A lone histidine sits among the loops that form this binding site, surrounded by small residues, glutamines and aspartates. The target is a translation initiation inhibitor from Pseudomonadota, and the binder is an antibody Fv. Every structure and outcome here is computed, and none has been measured in an assay.

The target reads: MADTIPVDLPQLAQPFSWATRAAGLMFTGHGPVDASGAIAGDTMTEQARITLDNLAKAVAAAGATMDDVAQVLVYLSDVKAMPDFDAEYRRHFRAPYPNRTCVGVQGFAHPAMRVELVAYVALPAERA

The starting Fv reads: VH: QVQLQESGPGLVKPSETLSLTCTVSGFKVDRQDWHWVRQAPGKGLEWLGVITFFGEIGYNTPFTSRLTISVDTSKNQFSLKLSSVTAADTAVYYCARGADLRFDHWGQGTLVTVSS VL: EIVLTQSPDFQSVTPKEKVTITCRASQSIDSKLHWYQQKPDQSPKLLIKHASKLESGIPSRFSGSGSGTDFTLTINSLEAEDAATYYCQQGEGLTFTFGQGTKLEIK

Structure prediction before any mutation:
């Protein structure tokens, strides 16, 4: 059964949890949502920073680090902005990097969004 | 500095449509959730409805058939229409910004009187 | 729908007294309850979020407690400017409700 992981991110009206855990994994997805719950940032650089900071906050809430991220699925409104996204991505991850796919999409639920991502995190086992 | 200001007619005849606009400054209207709340004279706060930044709408149940909330991104405004009004709809109407399922910024409120 | 019931509806109080206002939810809302102050002819102002977290700029004489269904707003050493109506509020999904309000007057 999947359990929710409390994360210090604003609660939004949409029907989702910021993070859940099941089968030794954390499941989490993020976009450029600031502390008030607004879509924030006008550029890919700004939105990537907000999005990746939110991911880092969620990962820490699960008792993990970014080194525990196993896979990231990256969705961009414009794949030509991937260099700007990757500049921020490199500030949050180090080698060996998680598995990753990055694709351009026709759009997001909100037209101001330029990036959204899904991450899967290997959770630390409790020790005896 | 987010600021909200209600505007619209202060007097509406019974059976007509009450129409109000909230002008948002210092923040893009399509980036957050927006609410309407009213308060009849001497009464408590009554939540009317919300429009989310995804365009989803929730109305308080008694108002579902009469209430319309909409957004105009070109004017940075959101609006309220309440049809078939009666004297019971006389109230101060507030617009408010939603944050974390609560209200962090409010307009000053505007009194709308329903009277012949 | 979640109904919030406040108690009392009205209270006449003496300055420097401790005042307690309660809000009861019809079902558990965890700690997702917020308190507002509304002075005459003014818009509501957020005092307390998430049951117990004081909003920035609010005097420390205000505090909140509770979880689940029973919540309390406390004003330690009431001041004359605290004469106002107080509301609890909850939100879930696309549905929001207020308590009916508690009016405090200073003797």
């Amino acid at each position: 059964m999947a359990d929710t992981i409390p994360v210090d991110l604003p609660q939004l009206a949409q029907p989702f949890s910021w993070a859940t855990r099941a089968a030794g994994l954390m499941f989490t997805g993020h976009g450029p949502v600031d502390a008030s719950g607004a879509i924030a940032g006008d550029t890919m650089t700004e939105q990537a920073r907000i999005t990746l900071d939110n991911l880092a906050k969620a990962v820490a809430a699960a008792g993990a680090t970014m080194d525990d991220v196993a896979q990231v699925l990256v969705y961009l409104s414009d794949v030509k902005a991937m260099p700007d996204f990757d500049a921020e991505y490199r500030r949050h991850f180090r080698a060996p990097y998680p598995n990753r796919t990055c694709v351009g999409v026709q759009g997001f639920a909100h037209p101001a969004m330029r990036v959204e991502l899904v991450a899967y995190v290997a959770l630390p086992a409790e020790r005896a | 500095q987010v600021q909200l200001q209600e505007s619209g007619p202060g007097l509406v005849k019974p059976s007509e449509t009450l129409s109000l606009t909230c002008t948002v400054s210092g923040f893009k209207v399509d980036r957050q959730d927006w609410h309407w709340v009213r308060q009849a004279p001497g009464k408590g706060l009554e939540w009317l409805g919300v429009i989310t930044f995804f365009g989803e709408i929730g109305y308080n149940t008694p108002f579902t058939s009469r209430l319309t909330i909409s957004v105009d991104t070109s004017k940075n405004q959101f609006s309220l229409k309440l049809s078939s009004v009666t004297a019971a709809d006389t109230a101060v109407y507030y617009c408010a910004r939603g944050a974390d399922l609560r209200f962090d910024h409010w307009g000053q409120g505007t009194l709308v009187t329903v009277s012949s | 729908e979640i109904v919030l019931t406040q108690s009392p509806d009205f209270q006449s109080v003496t300055p420097k007294e401790k005042v307690t206002i309660t809000c009861r939810a019809s079902q558990s809302i965890d700690s997702k309850l917020h308190w507002y102050q509304q002075k005459p002819d003014q818009s509501p102002k957020l005092l307390i979020k998430h049951a117990s977290k004081l909003e920035s700029g609010i005097p420390s004489r205000f505090s909140g407690s509770g979880s689940g269904t029973d919540f309390t707003l406390t004003i330690n050493s009431l001041e004359a400017e605290d004469a106002a109506t107080y509301y609890c509020q909850q939100g879930e999904g696309l549905t929001f409700t207020f308590g009916q309000g508690t009016k405090l007057e200073i003797k």

The prefixes H: and L: mark the binder's heavy and light chains, each numbered sequentially rather than by an antibody scheme. Unprefixed residues, such as that histidine, H110, belong to the target. Each trial modifies the best design so far, called the baseline.

Would H:D33→S + H:A99→T make the starting design better or worse at binding? H:D33, in CDR-H1, only grazes A13, while H:A99, in CDR-H3, rests against S36.

Far worse, by prediction. The variant cannot be placed reliably on the target, so there are no new contacts to read. A branched threonine may crowd S36, or the aspartate may help shape its own loop. Neither mutation is kept.

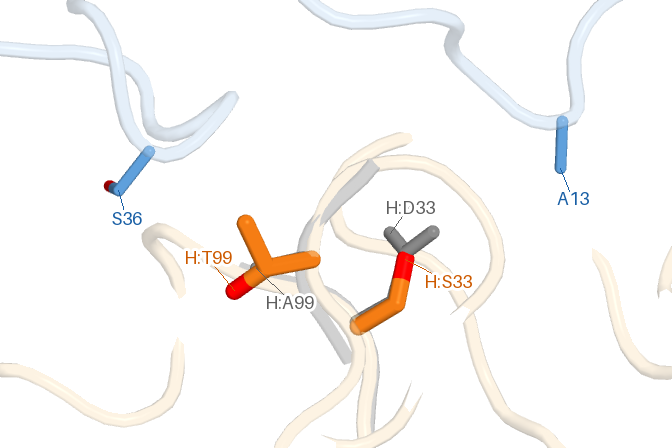
H:D33→S + H:A99→T are shown near A13 and S36, with old side chains gray, new ones orange and target residues blue. Dashes in these pictures mark polar contacts in a single prediction; the text follows the consensus of the predictions, so the two can differ.

What does H:Q32→V + H:D33→Y do to binding strength? H:Q32, in CDR-H1, hydrogen-bonds to the backbone of S36 and A38 and leans on A38, while its neighbour just brushes A13.

Predicted strength falls steeply, and no convincing complex forms. Valine has no amide to make those hydrogen bonds, which is a plausible cause, though the bulky tyrosine could also disturb the loop. The baseline stands.

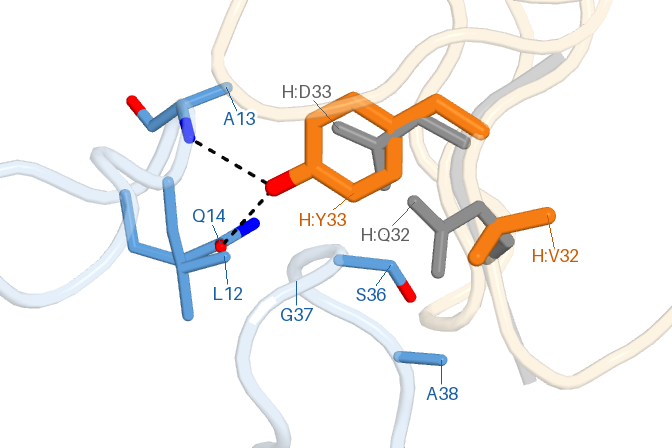
H:Q32→V + H:D33→Y appear with the target stretches L12 to Q14 and S36 to A38.

Is H:R31→G + H:L101→M predicted to give the better binder? H:R31, in CDR-H1, forms a salt bridge with D42, hydrogen-bonds to the I39 backbone and lies against I39 and A112. H:L101, in CDR-H3, contacts Q11 and A13.

No, it is predicted far worse, and we discard it. Its position on the target is uncertain. Glycine gives up both the charge and the long aliphatic stem of arginine and loosens the backbone, so it is the likelier culprit, although methionine is not tested alone.

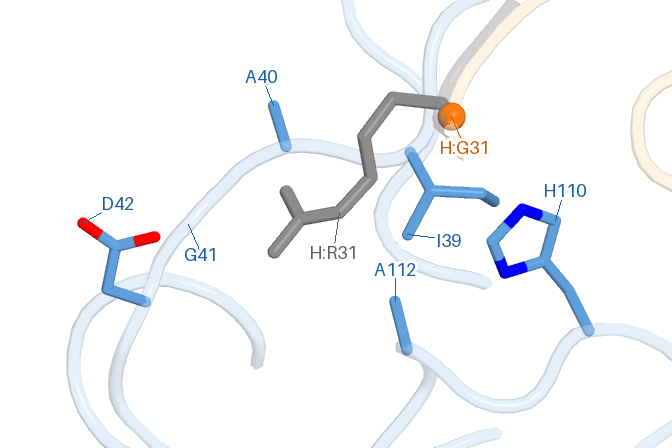
H:R31→G is shown among I39, D42, H110 and A112.

Suppose we try H:D30→E + H:L101→I: would binding be better or worse? H:D30, in CDR-H1, hydrogen-bonds to H110 through its backbone, and H:L101 spans Q11 and A13.

Neither, as computed, so the baseline stays. Glutamate keeps the H110 bond, which needs no particular side chain. Isoleucine holds on to Q11 but loses A13, suggesting that this position can tolerate a small change in hydrophobic shape.

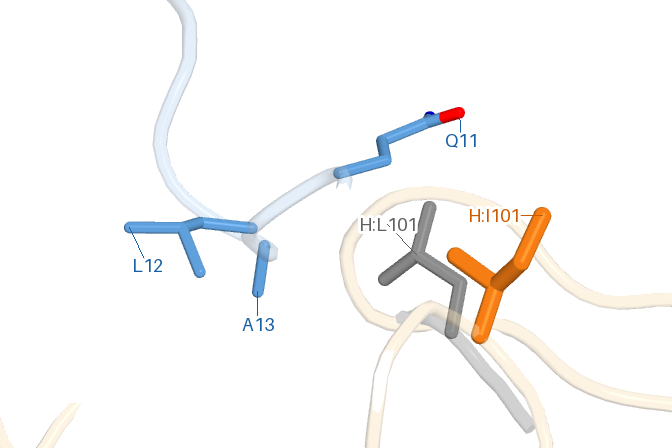
H:L101→I is shown beside Q11, L12 and A13.

How does H:F27→Y + L:G93→F affect binding strength? The H:F27 ring, in CDR-H1, sits against A38, and L:G93, in CDR-L3, scarcely reaches A13.

Modelled strength drops sharply, with no dependable bound arrangement, and the pair is dropped. The added hydroxyl may fit poorly near A38, or a phenyl ring may find no room where glycine was. Without contacts we cannot choose between these explanations.

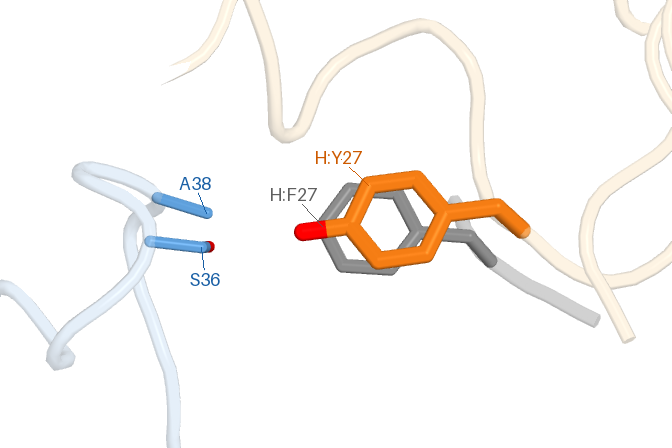
H:F27→Y appears next to S36 and A38.

Should we expect a better binder from H:D30→G + H:Q32→Y? The aspartate offers its backbone to H110, and the glutamine bonds to the backbone of S36 and A38.

No, the prediction is worse, and the baseline holds. H:G30 still bonds to H110. H:Y32 touches A38 but makes none of the glutamine's hydrogen bonds, and neighbouring H:R31 loses its backbone-to-backbone bond with I39 and its contact with A112. The ring probably shifts the loop, perhaps helped by the flexibility of glycine.

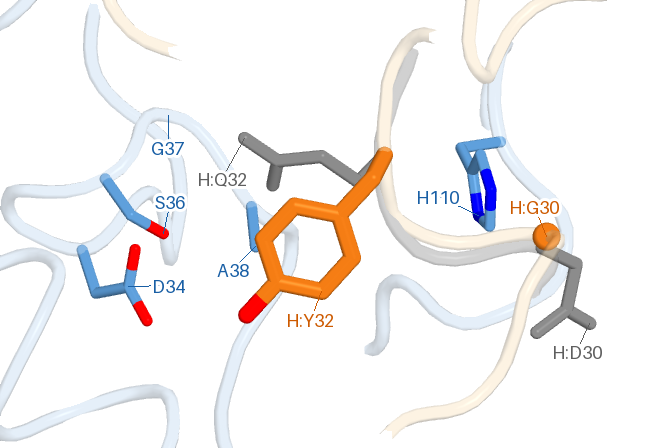
H:D30→G + H:Q32→Y are shown with S36, G37, A38 and H110.

Would H:D30→S + H:I57→K help or hurt binding? H:D30 has its backbone bond to H110, whereas H:I57, in CDR-H2, has no persistent contact with the target.

The pair is predicted to help, and both mutations enter the baseline. Serine keeps the same backbone bond and lysine finds no steady partner, so the contacts do not explain the gain. One possibility is that a more positive binder suits a site containing D8 and D42, but neither mutation can claim the credit alone.

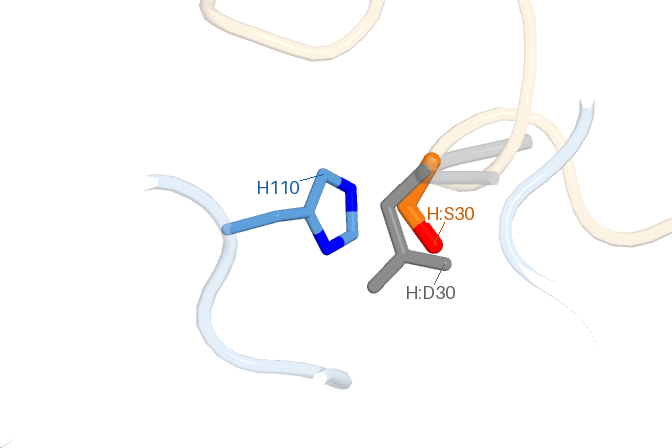
H:D30→S is shown beside the target's H110.

What is the impact of H:F27→I + H:E56→H on binding strength? H:F27 lies against A38, and H:E56, in CDR-H2, hydrogen-bonds to Q14.

Computed strength decreases greatly, and we keep the baseline. No trustworthy placement emerges. Histidine may fail to reach Q14 as glutamate does, and isoleucine may support CDR-H1 less well than a flat ring.

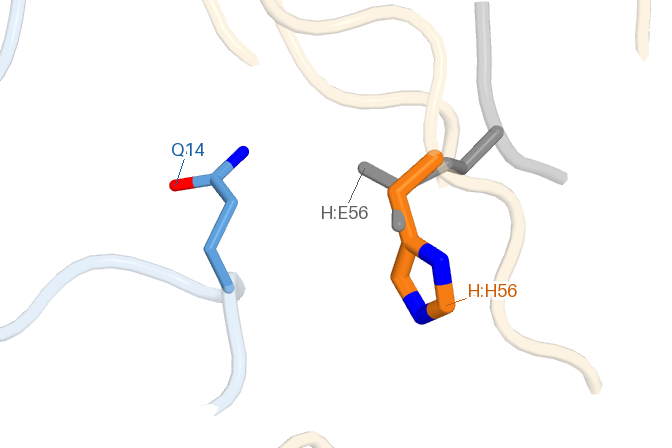
H:E56→H appears alongside Q14.

Is H:Q32→N + H:L101→V predicted to bind better? The glutamine engages the target loop around S36 and A38, and the leucine meets the other loop at Q11 and A13.

No, it is predicted far worse and is set aside, with no clear binding mode. Each mutation preserves the chemistry while shortening the side chain by one carbon. Reach therefore seems to matter at one or both positions, even when a substitution looks conservative.

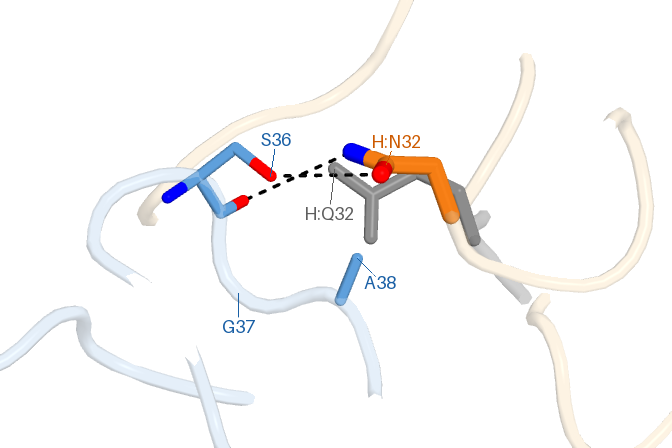
H:Q32→N is shown facing S36, G37 and A38.

If we make H:F53→L + H:F54→M, does binding get better or worse? Both rings belong to CDR-H2, where H:F53 contacts I39 and H110, and H:F54 contacts Q14, A109 and H110.

Better, in the prediction, and this becomes the baseline. Leucine and methionine keep the same partners. Elsewhere H:D100 gains a backbone-to-backbone hydrogen bond with S36, while H:Q32 loses its bond to the A38 backbone. The patch around H110 apparently needs no aromatic partner, and slimmer, more flexible hydrophobes may let the Fv settle more comfortably.

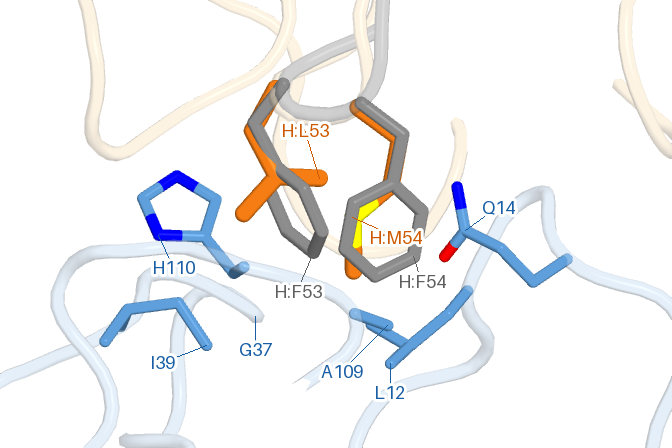
H:F53→L + H:F54→M are shown among Q14, I39, A109 and H110.

What happens to binding strength with H:D104→W + L:G93→L? Both sit at the margin, with H:D104 of CDR-H3 skimming S36 and L:G93 skimming A13.

Predicted strength declines heavily, so neither is carried forward. New contacts do appear: tryptophan meets S36, leucine meets P15, and H:R97 hydrogen-bonds to S36. However, the backbone bond between H:D100 and S36 disappears. Bulk at the rim may push CDR-H3 out of position, costing more than the added contacts repay.

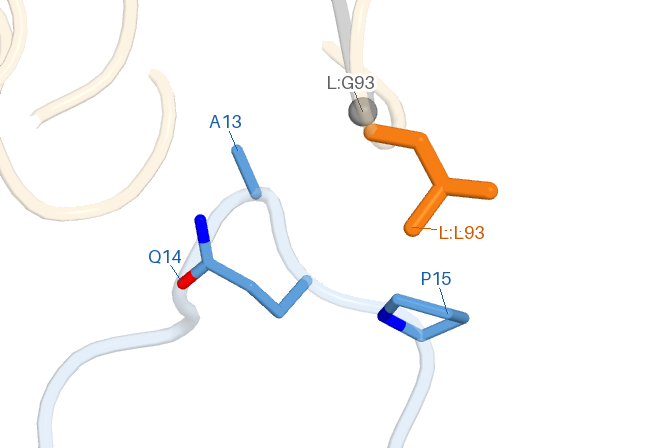
L:G93→L appears near A13, Q14 and P15.

Does H:T52→I + L:K32→R come out as the better predicted binder? H:T52, in CDR-H2, lightly touches A13 and Q14. L:K32, in CDR-L1, rests on Q11 and in this baseline also hydrogen-bonds to it.

No, it is predicted worse, and the baseline is unchanged. Isoleucine presses more closely on A13 and Q14, but arginine keeps only a glancing contact with Q11. The H:E56 bond to Q14 and the H:D100 backbone bond to S36 also vanish. Extra nonpolar contact seems a poor trade for these hydrogen bonds.

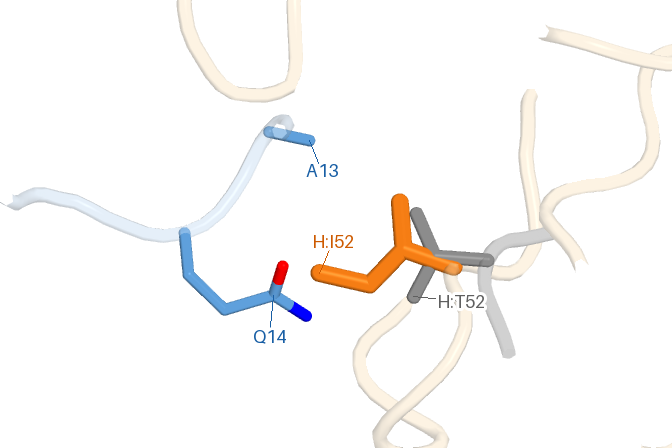
H:T52→I is shown with A13 and Q14.

Would H:D100→F + H:L101→N leave the binder better or worse? In CDR-H3, H:D100 contacts P10 and hydrogen-bonds to the backbones of Q11 and S36, while H:L101 covers Q11 and A13.

Far worse, as modelled, with no credible docked structure, and the pair is rejected. Phenylalanine cannot supply the aspartate's side-chain hydrogen bond, and asparagine puts a polar group where leucine packed. Reversing the polar and nonpolar pattern probably mismatches this stretch of the target.

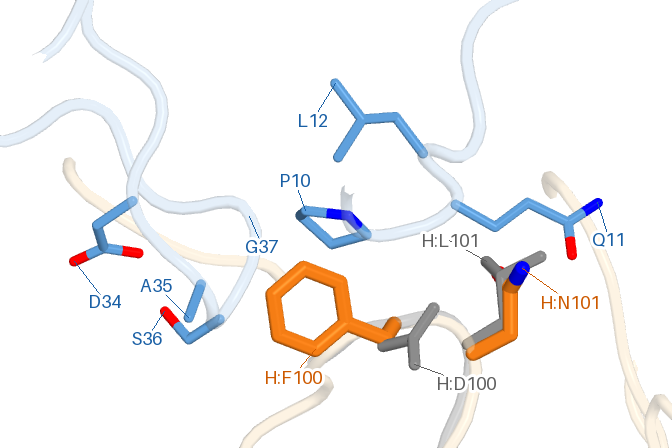
H:D100→F + H:L101→N, laid onto the earlier design's pose, are shown near P10, Q11 and S36.

How does binding strength respond to H:Q32→H + L:G93→D? H:Q32 now hydrogen-bonds to both the backbone and side chain of S36 and touches A38, and L:G93 has only its faint contact with A13.

Expected strength falls a long way, and the baseline remains. Histidine keeps the A38 contact without the hydrogen bonds, and aspartate still hardly meets A13. H:F27 also loses A38, and H:R31 loses its backbone-to-backbone bond with I39. As with tyrosine, a ring at H:32 appears to unsettle CDR-H1, though the added negative charge may contribute.

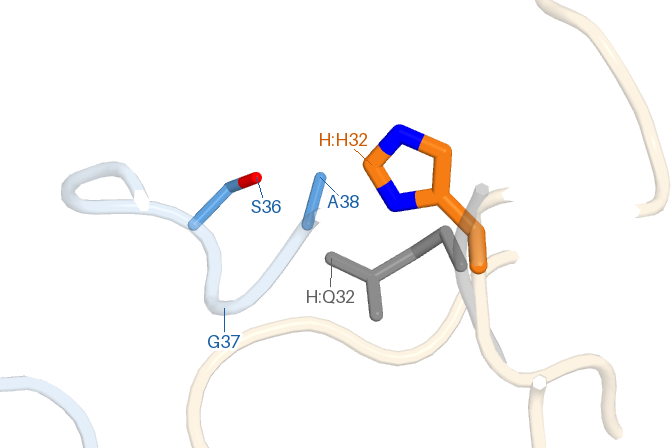
H:Q32→H appears beside S36, G37 and A38.

The best design overall carries H:D30→S + H:F53→L + H:F54→M + H:I57→K. It is predicted to bind far better than the start, with moderate confidence in the modelled interface.

Its sequence reads: VH: QVQLQESGPGLVKPSETLSLTCTVSGFKVSRQDWHWVRQAPGKGLEWLGVITLMGEKGYNTPFTSRLTISVDTSKNQFSLKLSSVTAADTAVYYCARGADLRFDHWGQGTLVTVSS VL: EIVLTQSPDFQSVTPKEKVTITCRASQSIDSKLHWYQQKPDQSPKLLIKHASKLESGIPSRFSGSGSGTDFTLTINSLEAEDAATYYCQQGEGLTFTFGQGTKLEIK

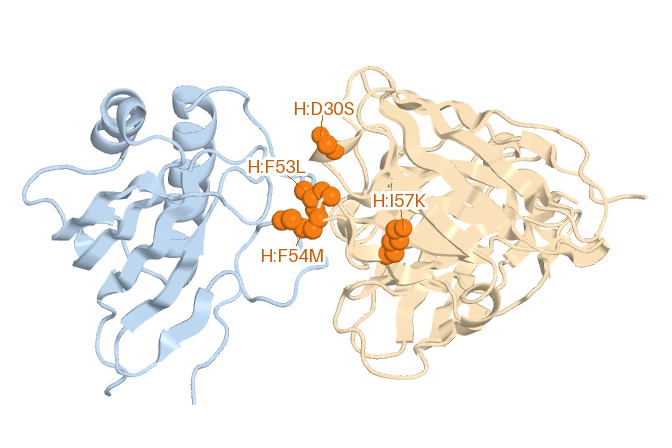
The whole final complex shows the target in pale blue and the binder in pale orange, with side chains that differ from the start as orange spheres.

So what does this target want from a binder? Because the mutations come in pairs, lessons about single positions remain inferences. The predictions favor polar side chains that reach the target's exposed loop backbone: arginine at H:31 for I39 and the charge of D42, glutamine at H:32 for S36, and aspartate at H:100 for Q11. They also favor keeping H:E56 and L:K32 as hydrogen-bond partners for Q14 and Q11.

Around these, the predictions favor well-fitted hydrophobes: leucine and methionine together at H:53 and H:54 against H110, phenylalanine at H:27 against A38, alanine at H:99 against S36, and leucine or isoleucine at H:101 against Q11. Position H:30 contacts the target through its backbone and allows some variety, with serine favored alongside lysine at H:57. The predictions argue against shortening H:Q32 or replacing it with a ring, stripping away the H:R31 side chain, enlarging L:G93, and adding bulk at the expense of existing hydrogen bonds.